# Reading a minibinder's interface with bacterial thioredoxin

The landmark of this site on bacterial thioredoxin is a tryptophan, sitting in a loop just ahead of the active-site cysteines. Neighbouring loops and a short helix make up the rest of the surface facing our 84-residue minibinder. All structures and binding effects here are computed, and nothing has been measured.

Target sequence: MASPLIVTLTQQNFEQEVLKSSTPILVDFWATWCGPCKMIAPLLDELAQEYEGRVRIGKVDVDQESQLAVQYGVQAIPTLLLFKDGQVIGQLVGAKGKRDIQALMDRALS

Starting binder: SPEAEHARRVRALGRQVFATIQRVYRNPDNAADQRELRRLYAIARRMRRELRERGLEDDERFNRLQFAVRLIGKALEMLERAAQ

Modelled complex:
């Protein structure tokens, strides 16, 4: 079972779950065919638990939500976008280690 | 290195694809942008095939090309539906 803390994001719920969220949210743009995306997935499961209540994590499948990827300028996957108060305040492109993802998420807490 | 140069070409292609897709979504009836999108599609598929033939499907370059190919495919599907 996938972590219950991770939100599946679509065109239909993105405004409510991300743009109108009172809690910062890290958004992972990924696809099922993307090996590096699968490598960071367990790290995101860990971080969702570690940051519960402070920074949420959501996932956008770019094959199903291609227009969200275009809207946010995503040109490679995985791409992590950190949203706070409806605005992108940071990003990571490519499969990065847990420390780099933590550093990104911590920017929402300062 | 030859691999670093190839990676730079893949990233440059990605930027062209992104810009062209944005123009197509803003104005789907622009014939020049439709032609450019189809040209980029052929290039991306060729470069992806070359990496696949080398067994490099886990390489970052392949992942970027696969993403580009799939994004272009979605835009072309939209254009096809709009023409019906």
């Amino acid at each position: 079972m996938a972590s219950p803390l991770i939100v599946t994001l679509t065109q239909q719920n993105f405004e409510q779950e991300v743009l109108k969220s009172s809690t910062p949210i890290l958004v992972d743009f990924w696809a099922t065919w993307c090996g590096p995306c699968k490598m960071i997935a367990p790290l995101l499961d860990e971080l969702a638990q570690e940051y519960e209540g402070r920074v949420r994590i959501g996932k956008v499948d770019v094959d199903q939500e291609s227009q969200l990827a275009v809207q946010y300028g995503v040109q490679a996957i995985p791409t992590l976008l950190l949203f706070k108060d409806g605005q992108v305040i940071g990003q990571l492109v490519g499969a990065k280690g847990k420390r780099d993802i933590q550093a990104l998420m911590d920017r929402a807490l300062s | 290195s030859p691999e670093a140069e190839h990676a730079r070409r893949v990233r440059a292609l990605g930027r062209q694809v992104f810009a062209t897709i944005q123009r197509v979504y803003r104005n789907p009836d622009n014939a020049a942008d439709q032609r450019e999108l189809r040209r980029l599609y052929a290039i991306a598929r060729r470069m992806r095939r070359e990496l696949r033939e080398r067994g490099l499907e886990d390489d970052e370059r392949f992942n970027r090309l696969q993403f580009a190919v799939r994004l272009i495919g979605k835009a072309l599907e939209m254009l096809e539906r709009a023409a019906q």

At the start, binder helix 1 rests F18, I21 and Y25 against target V70. Helix 3 uses R64, Q66, F67, R70, L71 and K74 to cover a patch that includes target W33, D63, S66 and the V74 to I77 loop. Each step puts a mutation into the best binder so far, which I call the template.

## The tryptophan and the valine patch

Step 1 is Q66->W, which is predicted to bind far worse than the template. The glutamine on binder helix 3 lies against target W33, and so does the new tryptophan, but binder R70 stops packing against target D63. My inference is that the bulky ring crowds its neighbours without reaching any new partner. Q66 stays.

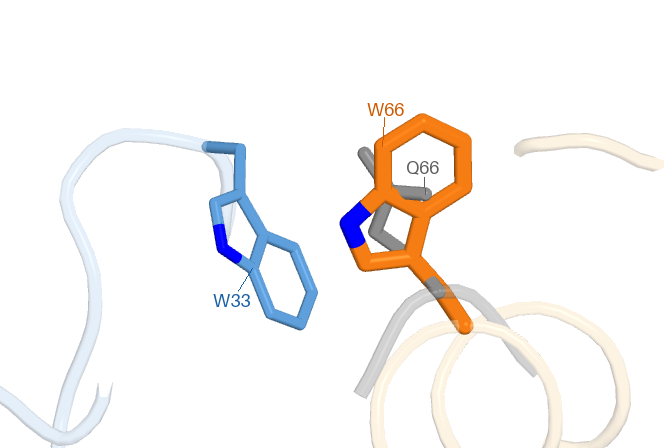
Q66->W beside target W33, with the old side chain in gray, the new one in orange and the target in blue. These views use one predicted model apiece and draw its polar contacts as dashes; some don't hold up in repeat predictions, and the text doesn't count them.

In step 2, the computed effect of F18->I on target engagement is a large improvement. The helix 1 phenylalanine spans target V70, G73 and Q75, whereas isoleucine keeps only V70. However, binder Q22 gains a hydrogen bond to the backbone of target V70, and binder K74 now leans on target D63. A smaller hydrophobic side chain may let both helices settle better. This variant becomes the template.

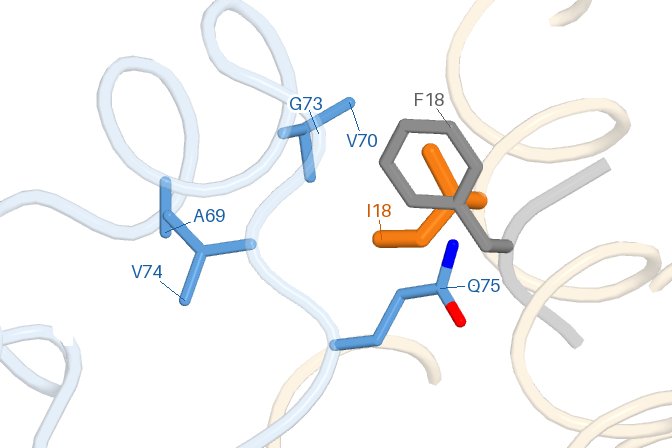
F18->I with target A69, V70, G73, V74 and Q75.

After N63->Y in step 3, the modelled interface is about as stable as before. The helix 3 asparagine only grazes the active-site region, while tyrosine lies against target W33, C34 and P36, and binder R70 regains its packing with target D63. The extra contacts bring no clear benefit, so N63 stays.

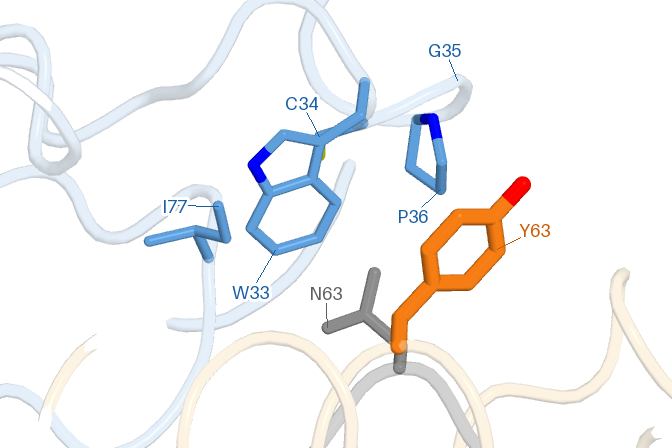
N63->Y with target W33, C34, G35, P36 and I77.

Here's my read on R70->K in step 4: probably no real difference in predicted affinity. Both long, positive side chains reach from helix 3 to target W33, but lysine lacks arginine's salt bridge to target D63. That suggests the bridge is dispensable in this template, at least while the tryptophan stays covered. R70 is retained.

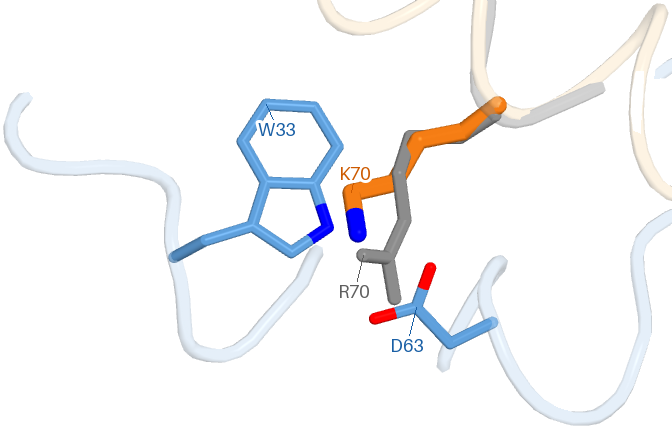
R70->K with target W33 and D63.

## Helix 2 and the loop leading into it

Relative to the template, R54->E in step 5 is predicted to bind about the same. This reverses a charge on helix 2, where neither side chain makes lasting contact with the target, so there is presumably little to gain or lose. It is not carried forward.

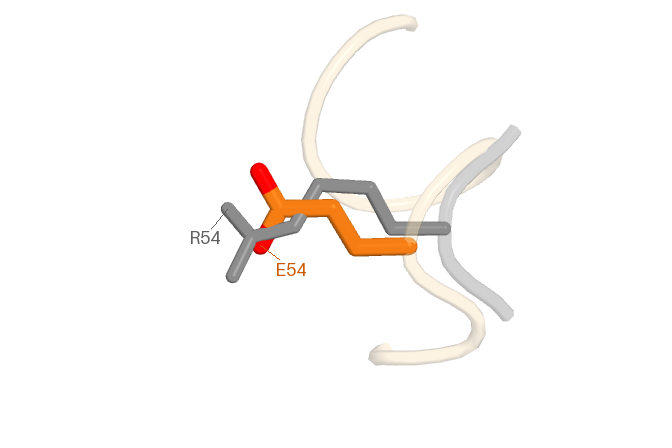
R54->E, with no target residue near enough to draw.

For N30->S in step 6, computed target engagement is comparable to the template's. One small polar residue replaces another in the binder loop after helix 1, and neither has a steady partner on thioredoxin. The template keeps N30.

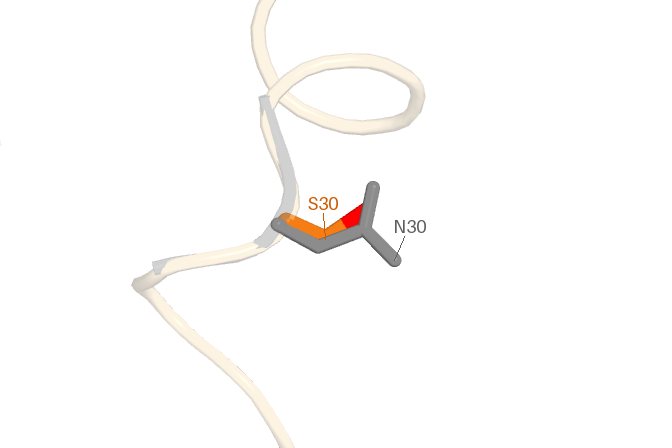
N30->S, with no target residue within drawing range.

## The contact face of helix 1

The modelled interface after I21->V in step 7 is less stable. Valine still meets target V70, as isoleucine does, but it is a carbon smaller, and binder I18 loses its own contact with V70. Hydrophobic packing depends on a close fit, so the extra reach plausibly helps this cluster close around the target valine. I21 stays.

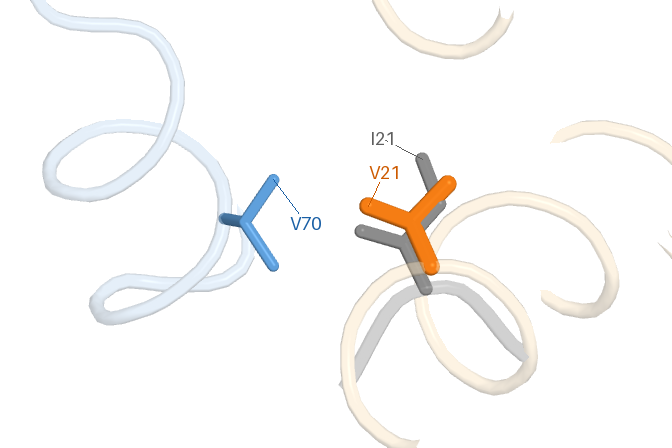
I21->V beside target V70.

My read on G14->S in step 8 is no real change in expected affinity. Glycine and serine both merely brush target Q75, while binder I18 trades its contact with target V70 for one with Q75. Losing the I18 contact with V70 is therefore not always costly, and may not fully explain step 7. G14 stays.

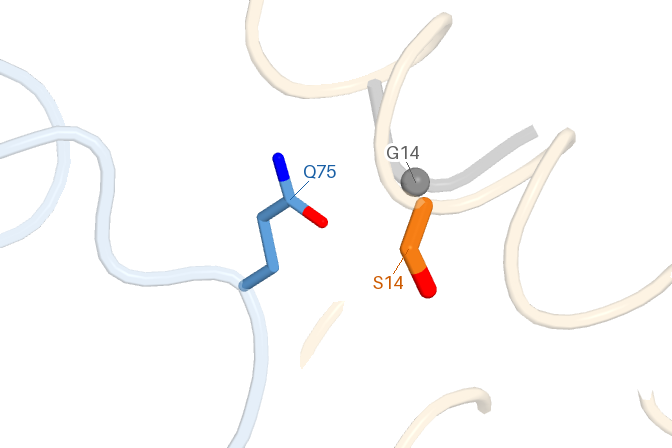
G14->S beside target Q75.

## The middle of helix 3

Step 9, L71->Y, is predicted to bind far worse than the template. Leucine sits against S66 and V70 on the target helix. Tyrosine keeps both, adds target A69 and hydrogen-bonds to the backbone of target V74, while the backbone of binder R15 gains a bond to target Q75. These contacts don't explain the loss, though fitting a large ring and burying its hydroxyl may cost more than the bonds repay. L71 stays.

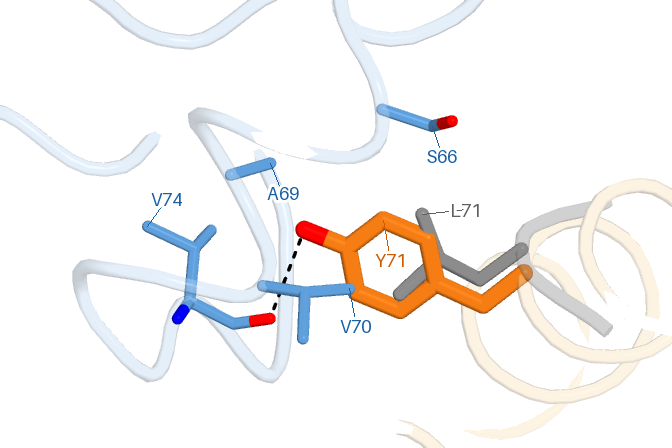
L71->Y with target S66, A69, V70 and V74.

With F67->V in step 10, computed engagement improves over the template. Valine gives up the phenylalanine's contacts with target V62 and V74 but holds on to W33, Q75, A76 and I77. Binder I18 also gains target G73 and Q75. I infer that a compact hydrophobic residue fits this loop surface more easily and lets helix 1 approach it too. The template now carries F18->I + F67->V.

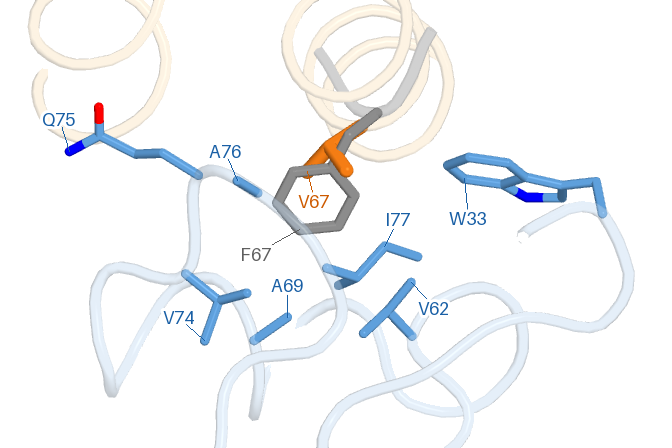
F67->V with target W33, V62, A69 and V74 through I77.

After G73->E in step 11, the predicted interface is about as stable as before. Although this binder position is on helix 3, neither glycine nor glutamate engages the target consistently, which probably explains why the added bulk and charge are tolerated. The template keeps its glycine.

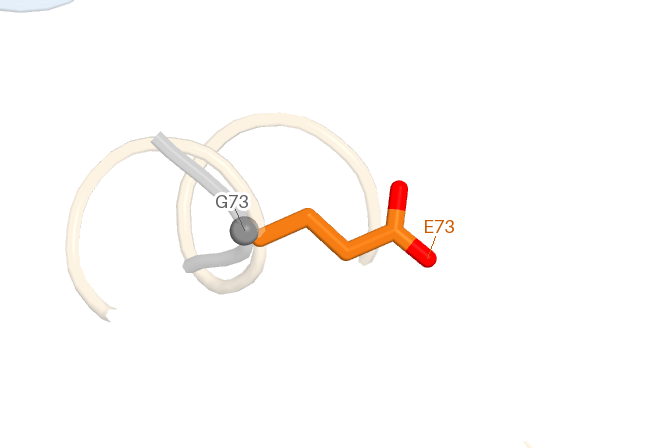
Binder G73->E, with no target residue close enough to show.

## Around the target's Q75 loop and the binder's outer surface

I read R15->T in step 12 as making no real difference to predicted affinity. The helix 1 arginine hardly meets target Q75, whereas threonine hydrogen-bonds to it through both backbone and side chain. Such bonds may simply replace ones made with water, leaving little net gain. R15 stays.

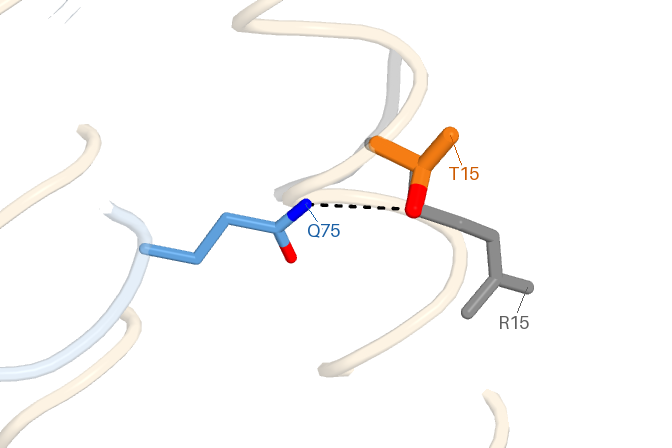
R15->T beside target Q75.

Relative to the template, R64->N in step 13 is expected to bind worse. The helix 3 arginine rests on target A76, but the shorter asparagine only skims Q75 and A76, and binder I18 loses target Q75. Arginine's long hydrocarbon stem probably supplies packing that asparagine cannot, so R64 is kept.

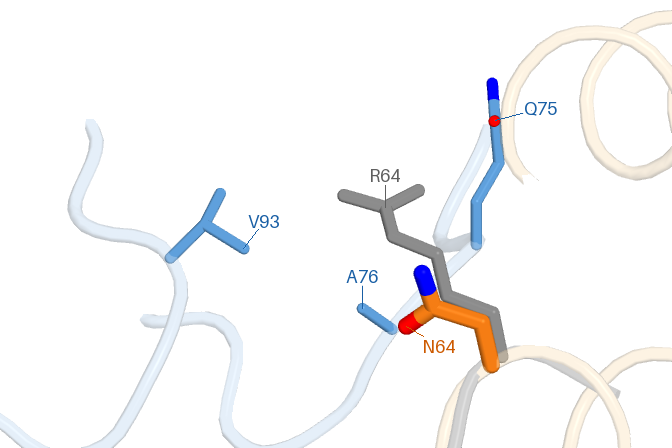
R64->N with target Q75, A76 and V93.

In step 14, A31->E leaves modelled engagement comparable to the template's. The mutation adds a negative charge to helix 2, where neither the methyl group nor the acid has a lasting target contact. A31 stays.

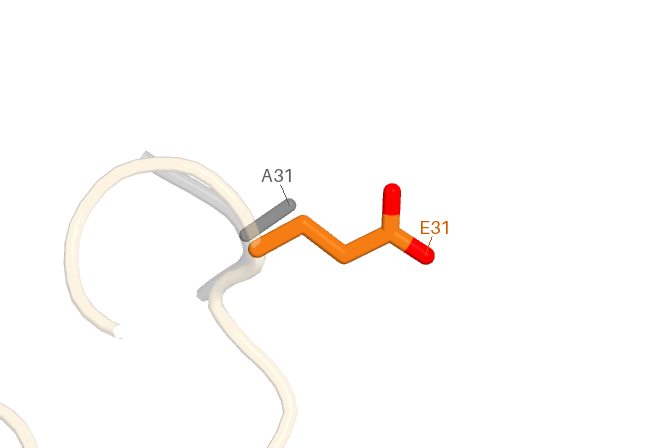
A31->E, with no target residue near enough to appear.

The computed interface after A12->R in step 15 is about as stable as before. This position is on helix 1, yet even the long arginine finds no steady partner on the target, and neither does alanine. The template is unchanged.

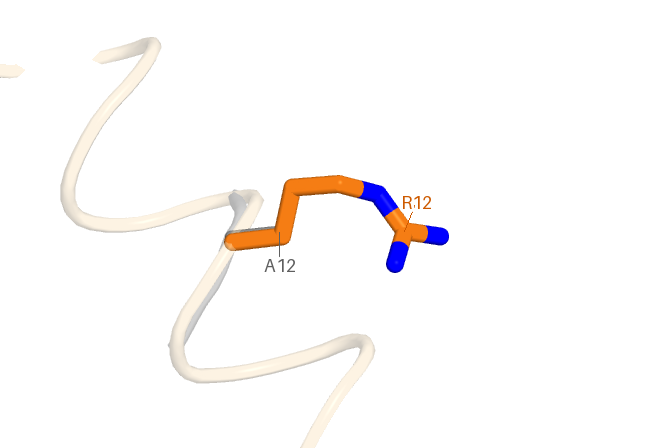
A12->R, with no target residue in drawing range.

## Along the target's helix and its D63 loop

Here's my read on L71->K in step 16: a loss in predicted affinity. Lysine on helix 3 keeps target V70, swaps S66 for A69 and hydrogen-bonds to the backbone of target V74, while binder I18 loses target Q75. Tyrosine bonds to that same backbone and also fares worse. Both results suggest that a polar tip is a poor trade for leucine's nonpolar fit, and L71 stays.

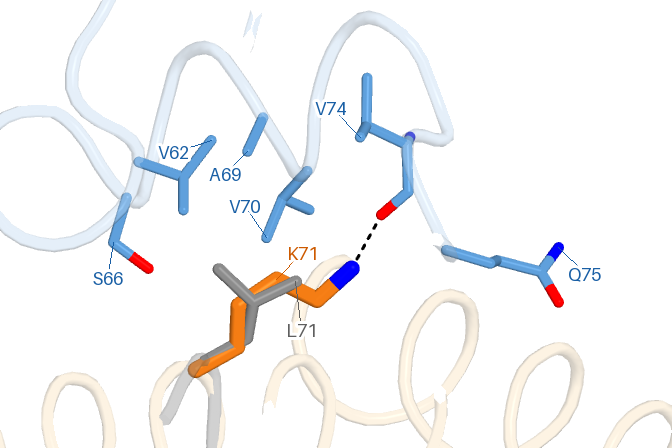
L71->K with target V62, S66, A69, V70, V74 and Q75.

Step 17, R70->Y, is predicted to bind worse than the template. The helix 3 arginine lies against target W33 and D63 and forms a salt bridge with the aspartate. Tyrosine retains only the D63 packing. Since lysine drops the bridge without harm, albeit on an earlier template, leaving W33 looks the likelier cause. R70 stays.

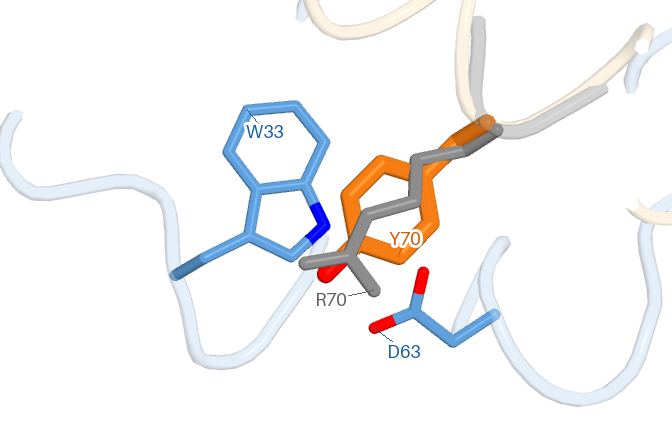
R70->Y with target W33 and D63.

For Y25->L in step 18, computed engagement is on a par with the template's. The helix 1 tyrosine covers target Q67 and V70, while leucine makes only glancing contact with them. The ring's packing apparently adds little, but with no gain from the swap, Y25 remains.

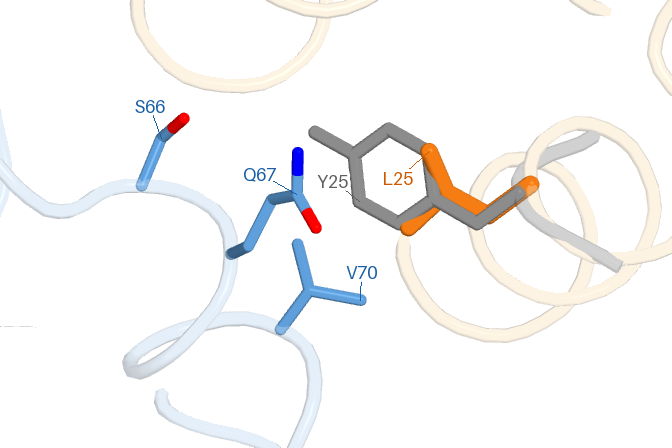
Y25->L with target S66, Q67 and V70.

After R70->W in step 19, the modelled interface is less stable. Tryptophan rests against target D63 and hydrogen-bonds to it and to the backbone of target V62, but the salt bridge and the contact with target W33 are gone. As with tyrosine, a rigid ring seems unable to reach W33 the way a flexible, positive chain does. The template keeps R70.

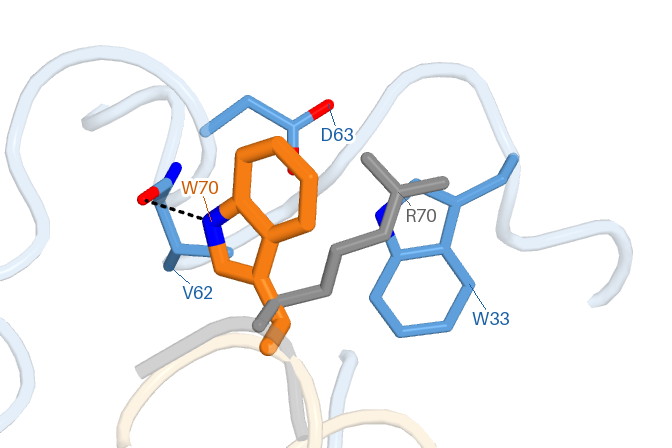
R70->W with target W33, V62 and D63.

## The interface as a whole

The best design in the series carries F18->I + F67->V. It is predicted to bind far better than the start, and its interface is modelled with confidence.

Final binder: SPEAEHARRVRALGRQVIATIQRVYRNPDNAADQRELRRLYAIARRMRRELRERGLEDDERFNRLQVAVRLIGKALEMLERAAQ

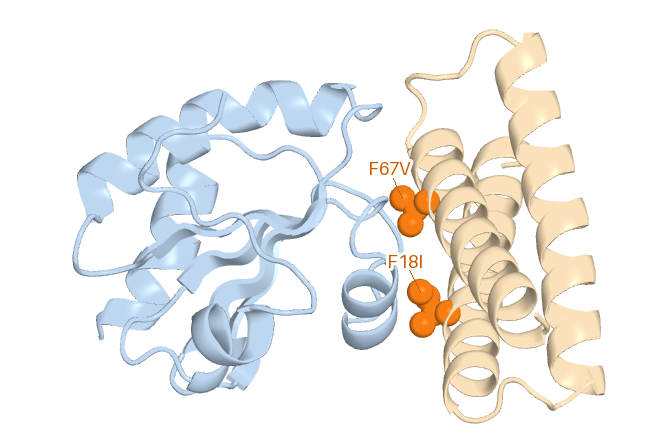
The final complex, with thioredoxin in pale blue, the binder in pale orange and the side chains from F18->I + F67->V as orange spheres.

Around target V70, the predictions favor medium-sized aliphatic side chains at binder I18, I21 and L71. The fit looks particular, since phenylalanine at 18, valine at 21, and tyrosine or lysine at 71 all do worse. Binder Y25 is more forgiving and tolerates leucine.

Between target W33 and the Q75 to I77 loop, they favor a compact valine at binder position 67, flanked by long side chains. Binder R64 reaches target A76 better than asparagine does, and position 70 suits arginine, or probably lysine, lying against target W33. Avoid tryptophan at binder 66 and either tyrosine or tryptophan at 70.

In the final model, binder Q22, N63 and K74 hydrogen-bond to the target backbone at V70, I77 and D63 respectively, though no step isolates what those bonds are worth. Extra hydrogen bonds are no guarantee of a gain, and the charge changes away from the interface make little difference. Overall, the predictions favor a snug aliphatic core with flexible polar side chains around it, and little aromatic bulk in the middle.